The target is a tyrosine specific protein phosphatases domain-containing protein from Schleiferilactobacillus.

Target sequence: MTQRLLPITSGWNFRELGGYPTKTGETTKYHKILRSGGLEKLNKTDQQYLIDYGLNIDMDFRSTEEREDYPDVVPEGVRYIFNPVLAEDETQNSKTAAQLKEQMRQDPQNGYAHMLQVYRDIVHQTHTQDAYKRFFDALLTNEQDGQTLLFHCAAGKDRTGMGAYFFLSALDVPEDVILEDYLLTNTVTKERLADMVKAVRADGGNETMVKNIQSLYSVSADYLAAARHAIDNMSGSTPNYLKEVLSLSDDDLADLKRIYTEKK

Starting minibinder sequence: SESDEDKRRRYRLIVRLLDELAASADRDPQEAVRVLRVLIKIYEAMPDPDSRKFVAQMIASDLEEALKSPDPEIREVARELKDLMER

Computed backbone of the complex, before any changes:
Amino acid sequence: MTQRLLPITSGWNFRELGGYPTKTGETTKYHKILRSGGLEKLNKTDQQYLIDYGLNIDMDFRSTEEREDYPDVVPEGVRYIFNPVLAEDETQNSKTAAQLKEQMRQDPQNGYAHMLQVYRDIVHQTHTQDAYKRFFDALLTNEQDGQTLLFHCAAGKDRTGMGAYFFLSALDVPEDVILEDYLLTNTVTKERLADMVKAVRADGGNETMVKNIQSLYSVSADYLAAARHAIDNMSGSTPNYLKEVLSLSDDDLADLKRIYTEKK
Amino acid sequence: SESDEDKRRRYRLIVRLLDELAASADRDPQEAVRVLRVLIKIYEAMPDPDSRKFVAQMIASDLEEALKSPDPEIREVARELKDLMER
Repeated sequence: MTQRLLPITSGWNFRELGGYPTKTGETTKYHKILRSGGLEKLNKTDQQYLIDYGLNIDMDFRSTEEREDYPDVVPEGVRYIFNPVLAEDETQNSKTAAQLKEQMRQDPQNGYAHMLQVYRDIVHQTHTQDAYKRFFDALLTNEQDGQTLLFHCAAGKDRTGMGAYFFLSALDVPEDVILEDYLLTNTVTKERLADMVKAVRADGGNETMVKNIQSLYSVSADYLAAARHAIDNMSGSTPNYLKEVLSLSDDDLADLKRIYTEKK
Repeated sequence: SESDEDKRRRYRLIVRLLDELAASADRDPQEAVRVLRVLIKIYEAMPDPDSRKFVAQMIASDLEEALKSPDPEIREVARELKDLMER
């Protein structure tokens, strides 16, 4: 049985990118590509589920520090690829964790502003661009039907959400469908955010901190729009960005469609 | 007195202006100068010192690139913004 959300109990935000329509009448294939949050707590049942699902590649977008602190539990036979998209240092060279934490106490919209900046940096930074090139290289090697590539970060929302944005754009999935997939993270992480807000209040946090936590640990159409605006200014369009910045040839794009889409 | 949505709108404008600055710095230096002058006006109009400090940190990386520009007018206006932010 194929569905959007996978029945994974020892992780979060595990879902299919199959079943989406393209502008040219195809549908994205099931059992080819998954997005998720972290894998650090996968139990044996969920590992076996993913093996049986066809999991072939685990692509980890997290930083070196995140990997060291919370190593992936990689199912047997699965190839692990470490491909950090953002290091905190590379996207916030003028900020420390202490500065960000203090800013979260100062104004309730500082978290929102920070997220706008993160999405801009994802588009502009050479390190990040190189990581998404490696993402597409791996996608192009994953040719066999039924072999699944999973890509993830910690929460499966931003680094992963931009990976999904680029992947679905390369397949000509309509932008409203891509946005709908992007915003699904809010639905599937609603309880985790509520728990974080409870913890912040229990620790004496005020409404300024609560609003900032809500901005930092959710997704917004405004965040994706910040990335799209940066792409438009840099390259004129997302298709141009894919070709010019992420170096996808016309042959690469044709291969991606062959591998990841099928006729309805 | 500034609403949450007014603050969000200002931040969306700032990041869009930073994108336009980055895109125009080599291609259209007069446009880059104009964008820097708009950032100066936004910064001057902000009522709250903590918000100003946050925006200064937000802009810092793009401002450092503008200060290195081969275009002397870009460098001059970038220095004007930097001086204003360090006041």

Every structure here is a prediction, and every verdict on binding is inferred from those predictions rather than measured.

## Variant 1: S61->R

Q: The binder's S61, on helix 3, has no stable contact with the target. What does S61->R do?

A: It is predicted to boost binding. R61 forms a salt bridge with the target's D121, probably because arginine brings both the reach and the positive charge that serine lacks. This variant becomes the baseline, the design that the next swaps build on.

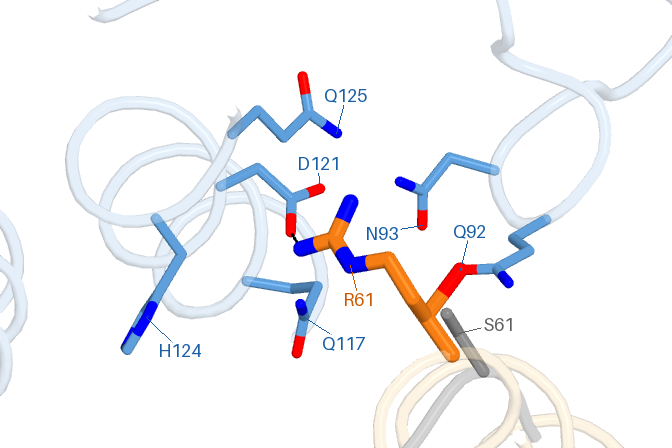
S61->R near the target's Q117, D121 and H124, with the old side chain gray, the new one orange and target residues blue. These views use one predicted model apiece and draw its polar contacts as dashes; the text counts only contacts that most of the models share.

## Variant 2: Y11->R

Q: On binder helix 1, Y11 rests against the target's Q109 and A113. How does Y11->R fare?

A: The calculation strongly disfavors it, and the baseline stays. The binder can no longer be placed reliably on the target. A flexible, charged side chain is plausibly a poor partner for the small nonpolar surface of A113.

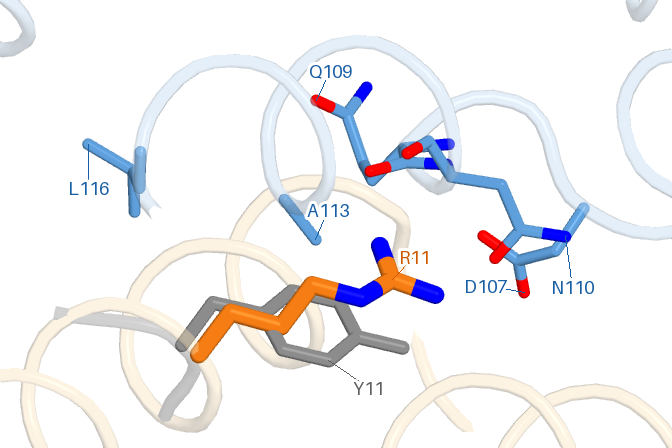
Y11->R overlaid on the baseline pose, near the target's Q109, A113 and L116.

## Variant 3: R8->H

Q: R8, on binder helix 1, hydrogen-bonds to the target's Q109 and lies against both Q109 and Y112. What happens with R8->H?

A: The variant is less likely to bind, by the model, and is dropped. H8 still touches Y112 but loses Q109, and the binder's K7 loses its salt bridge to the target's D107. Histidine may be too short to serve both of arginine's partners.

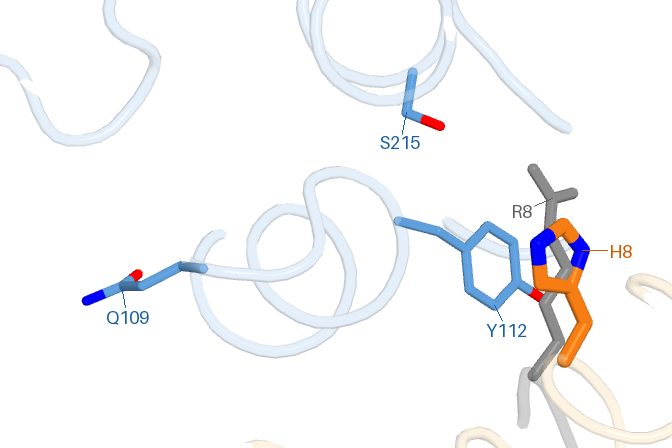
R8->H beside the target's Q109, Y112 and S215.

## Variant 4: P49->A

Q: P49 sits at the start of binder helix 3, with no lasting target contact. Does P49->A matter?

A: The swap is predicted to be helpful and joins the baseline. A49 has no lasting contact either, so the contacts don't explain the gain. Removing proline's rigid ring might let the start of the helix settle differently.

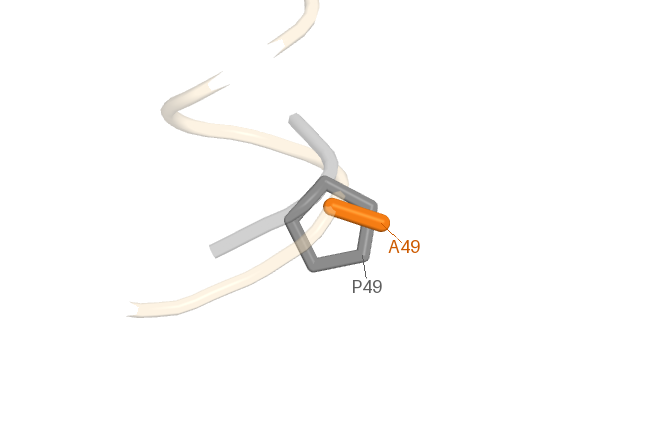
P49->A, with no target residue close enough to draw.

## Variant 5: K53->A

Q: K53, on binder helix 3, also has no regular partner on the target. What about K53->A?

A: It is predicted to diminish binding sharply, so lysine stays. A53 finds no partner, the binder shifts, and its V15 loses contact with the target's R120. The cause is unclear, though lysine's charge could act at a distance.

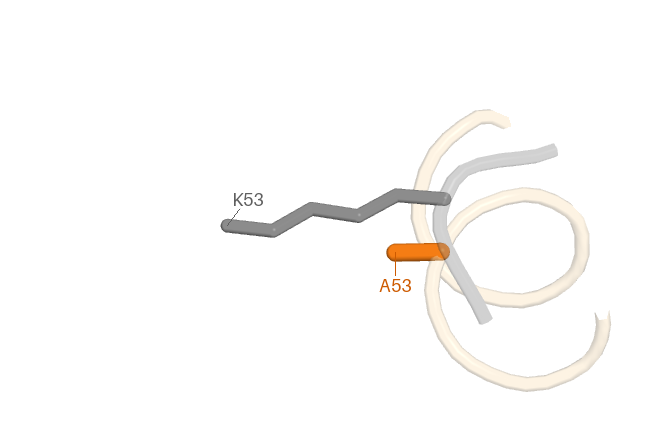
K53->A with the binders superimposed and no target residue close enough to draw.

## Variant 6: Positions 8, 23, 50 and 57

Q: The binder's R8 and Q57 hydrogen-bond to the target's Q109 and Q103, respectively, while its A23 (helix 1) and D50 (helix 3) touch the target's N233 and Q106. What comes of combining R8->M, A23->Y, D50->L and Q57->T?

A: The set is heavily disfavored by the calculation and is discarded. M8, Y23 and L50 keep their old neighbors, but M8 loses the hydrogen bond and T57 falls out of contact. Lost polar interactions may be responsible, though no single swap can be blamed.

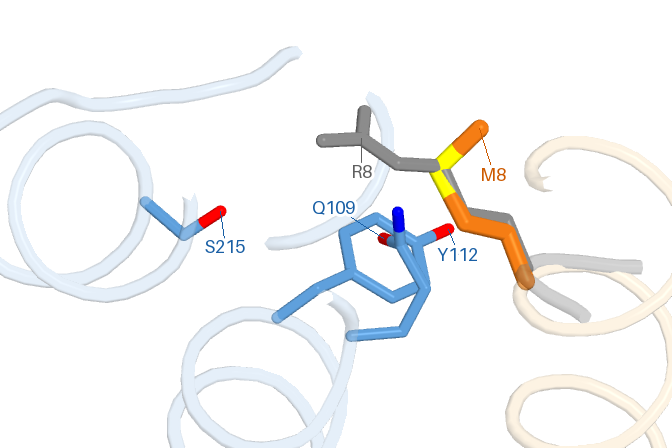
R8->M beside the target's Q109, Y112 and S215.

## Variant 7: D19->L

Q: D19, on binder helix 1, forms a salt bridge with the target's R120 and hydrogen-bonds to its H229 and the backbone of its A230. How does D19->L do?

A: By the model, it is far less likely to bind, and aspartate stays. The binder adopts a different pose, with L19 against the target's I57 and R79. Leucine's side chain offers neither charge nor hydrogen bonds, so the original site probably loses an anchor.

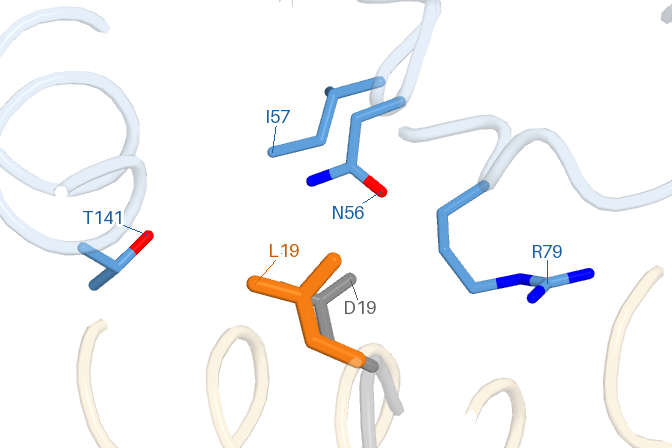
D19->L with the binders superimposed, near the target's N56, I57 and R79.

## Variant 8: D50->F

Q: The binder's D50 leans on the target's Q106. What does D50->F bring?

A: It is predicted to be harmful and is not kept. F50 touches the target's Q103 as well as Q106, while the binder's K7 stops packing against the target's D107. A bulky nonpolar ring may suit these polar surroundings poorly, despite the added contact.

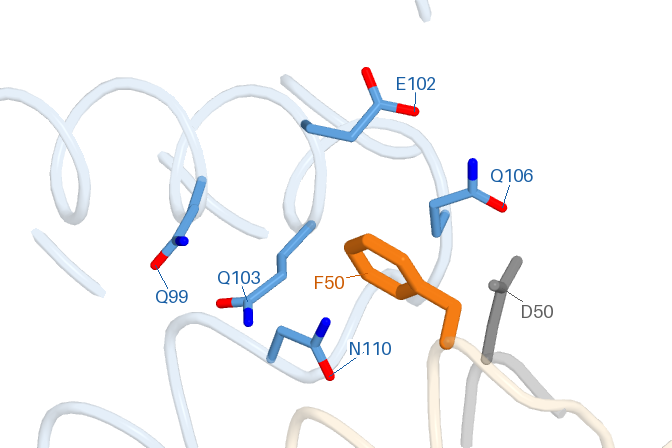
D50->F near the target's Q103, Q106 and N110.

## Variant 9: Positions 12, 18, 61 and 62

Q: On binder helix 1, R12 engages the target's Y112 and D222, and L18 lies against the target's R120. On helix 3, R61 now only grazes the target's D121, and D62 pairs with R120. What follows from R12->Q, L18->N, R61->Q and D62->E?

A: Predicted binding is greatly diminished, and the baseline stands. Q12 trades the D222 salt bridge for a hydrogen bond, N18 only brushes the target, and Q61 has no stable partner. E62 keeps its salt bridge. Removing positive charges that face acidic residues is a plausible cost, but the swaps aren't tested separately.

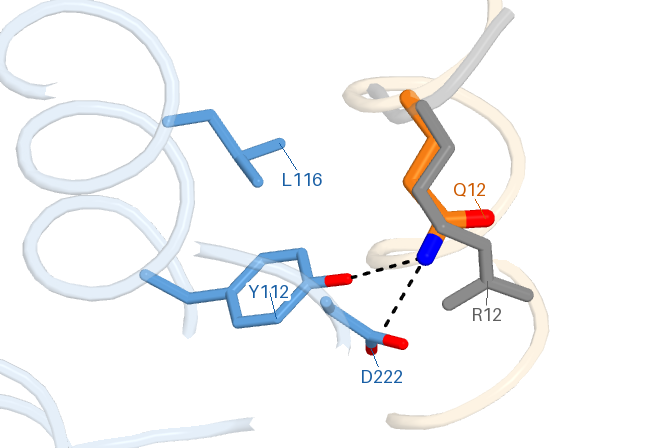
R12->Q beside the target's Y112, L116 and D222.

## Variant 10: K7->R

Q: K7, on binder helix 1, touches the target's Q109 and forms a salt bridge with its D107. What is the effect of K7->R?

A: It is predicted to be very harmful, so lysine remains. The binder shifts and R7 pairs with the target's D137, while the binder's V15 and L18 leave the target's R120. Despite the matching charge, arginine's broader tip may fit less well here.

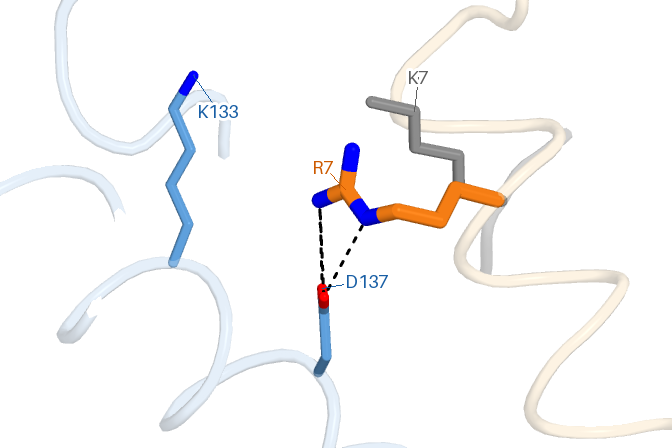
K7->R with the binders superimposed, near the target's K133 and D137.

## Variant 11: Positions 11, 50, 51 and 54

Q: The binder's Y11 touches the target's A113. On binder helix 3, D50 meets the target's Q106, S51 has no stable partner, and F54 covers the target's Q103, N110 and A113. How do Y11->L, D50->S, S51->Q and F54->I fare together?

A: The calculation favors them, and all four enter the baseline. L11 nestles against the target's Y112 and A113, and I54 against its D107, Q109 and N110. S50 and Q51 both hydrogen-bond to D107, which loses its salt bridge with the binder's K7. Compact nonpolar packing and new polar partners may both help, but the credit belongs to the group.

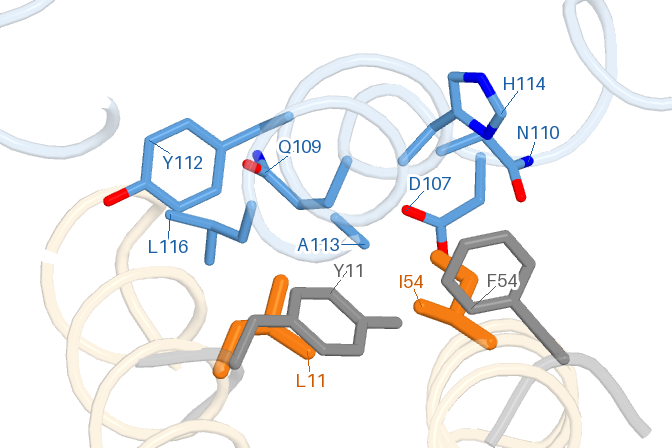
F54->I and Y11->L near the target's D107, Q109, N110, Y112 and A113.

## Variant 12: K7->R revisited

Q: In this baseline, the binder's K7 touches only the target's Q109. What does K7->R do here?

A: It is predicted to diminish binding, less severely than before, and is dropped. R7 just skims Q109, and the binder's D4 loses its hydrogen bond to that residue. This again suggests that shape matters as well as charge.

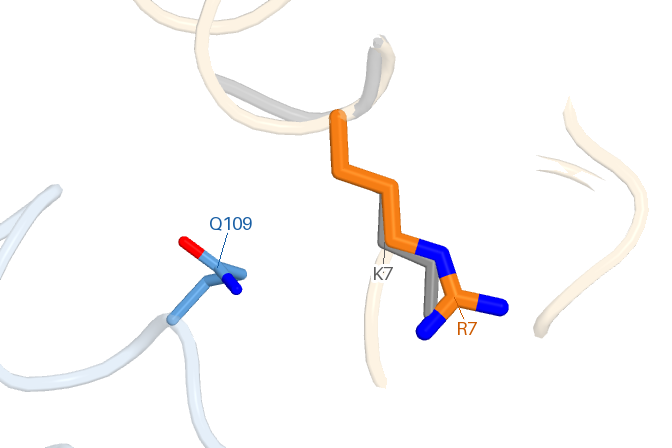
K7->R beside the target's Q109.

## Variant 13: K53->R

Q: The binder's K53 now lightly brushes the target's Q106. How does K53->R compare?

A: It is predicted to be harmless but no real gain, so the baseline is unchanged. R53 makes the same glancing contact. Alongside the alanine result on an earlier baseline, this hints that length or positive charge is useful here.

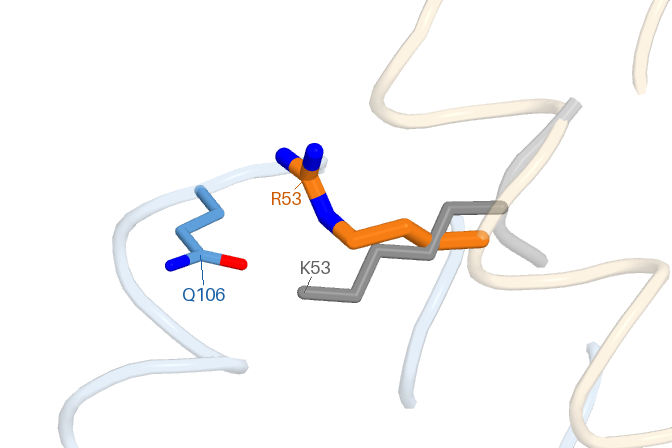
K53->R beside the target's Q106.

## Variant 14: Positions 8, 11, 12 and 16

Q: Along binder helix 1, R8 hydrogen-bonds to the target's Q109 and S215, L11 meets its Y112 and A113, R12 pairs with its D222, and R16 rests on its H229. What about R8->H, L11->A, R12->E and R16->Q?

A: This variant is much less likely to bind, by the model, and is set aside. H8 loses arginine's hydrogen bonds, and E12 puts a negative charge beside D222. A11 and Q16 keep their neighbors. Repulsion probably contributes, and R8->H was already disfavored alone, but their shares are unknown.

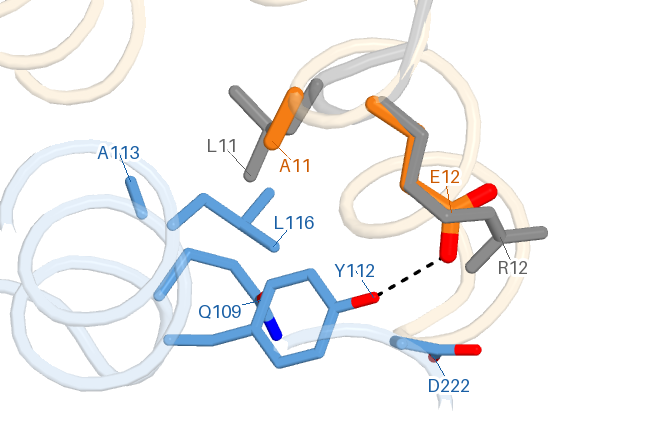
R12->E and L11->A near the target's Y112, A113 and D222.

## Variant 15: Positions 6, 16, 31 and 57

Q: The binder's D6 (helix 1) and E31 (helix 2) have no stable target contacts, its R16 rests on the target's H229, and its Q57 grazes the target's Q103 and N110. What do D6->E, R16->Q, E31->K and Q57->M change?

A: Together they are predicted to be neutral, and they are not adopted. Q16 still meets H229, M57 settles against Q103, and E6 and K31 remain without target partners. These positions seem tolerant, although opposing effects could cancel.

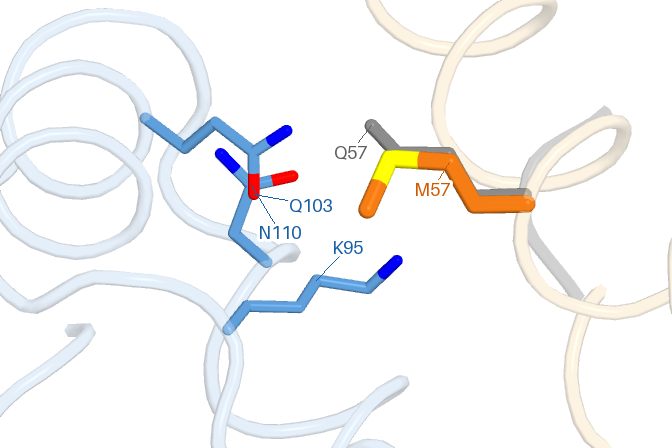
Q57->M near the target's K95, Q103 and N110.

## What this target wants

The best design is variant 11, which the calculation strongly favors over the start and models with a confident interface. It carries Y11->L, P49->A, D50->S, S51->Q, F54->I and S61->R.

Final sequence: SESDEDKRRRLRLIVRLLDELAASADRDPQEAVRVLRVLIKIYEAMPDASQRKIVAQMIARDLEEALKSPDPEIREVARELKDLMER

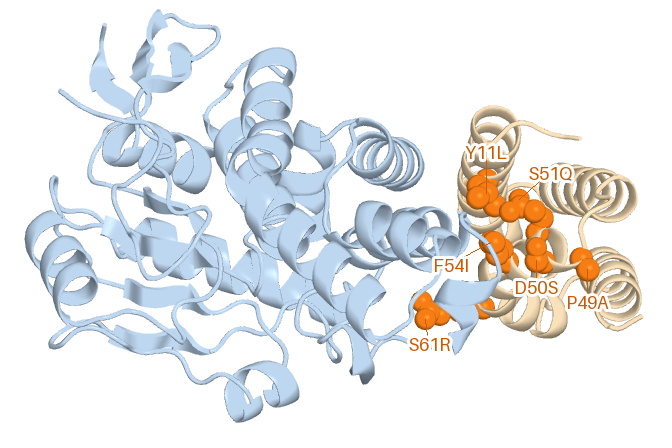
The final complex, with the target pale blue, the binder pale orange and side chains that differ from the start as orange spheres.

The predictions favor a nonpolar center on binder helices 1 and 3: L11, V15 and M58 against the target's Y112, A113 and L116, with I54 alongside. Around it they favor complementary charges, with the binder's D19 and D62 facing the target's R120, and its R12, R61 and D4 facing the target's D222, D121 and K211, respectively. Single swaps support D19 and R61 most directly.

Near the target's D107 and Q109, the model prefers lysine at binder position 7 and arginine at 8, with hydrogen-bond donors at 50 and 51 favored as part of a group. It also prefers alanine to proline at 49 and a long, positive side chain at 53, although neither has much contact with the target.

The calculations argue against arginine at binder positions 7 and 11, histidine at 8, leucine at 19, phenylalanine at 50 and alanine at 53. With less certainty, they also discourage removing or reversing the positive charge at 12.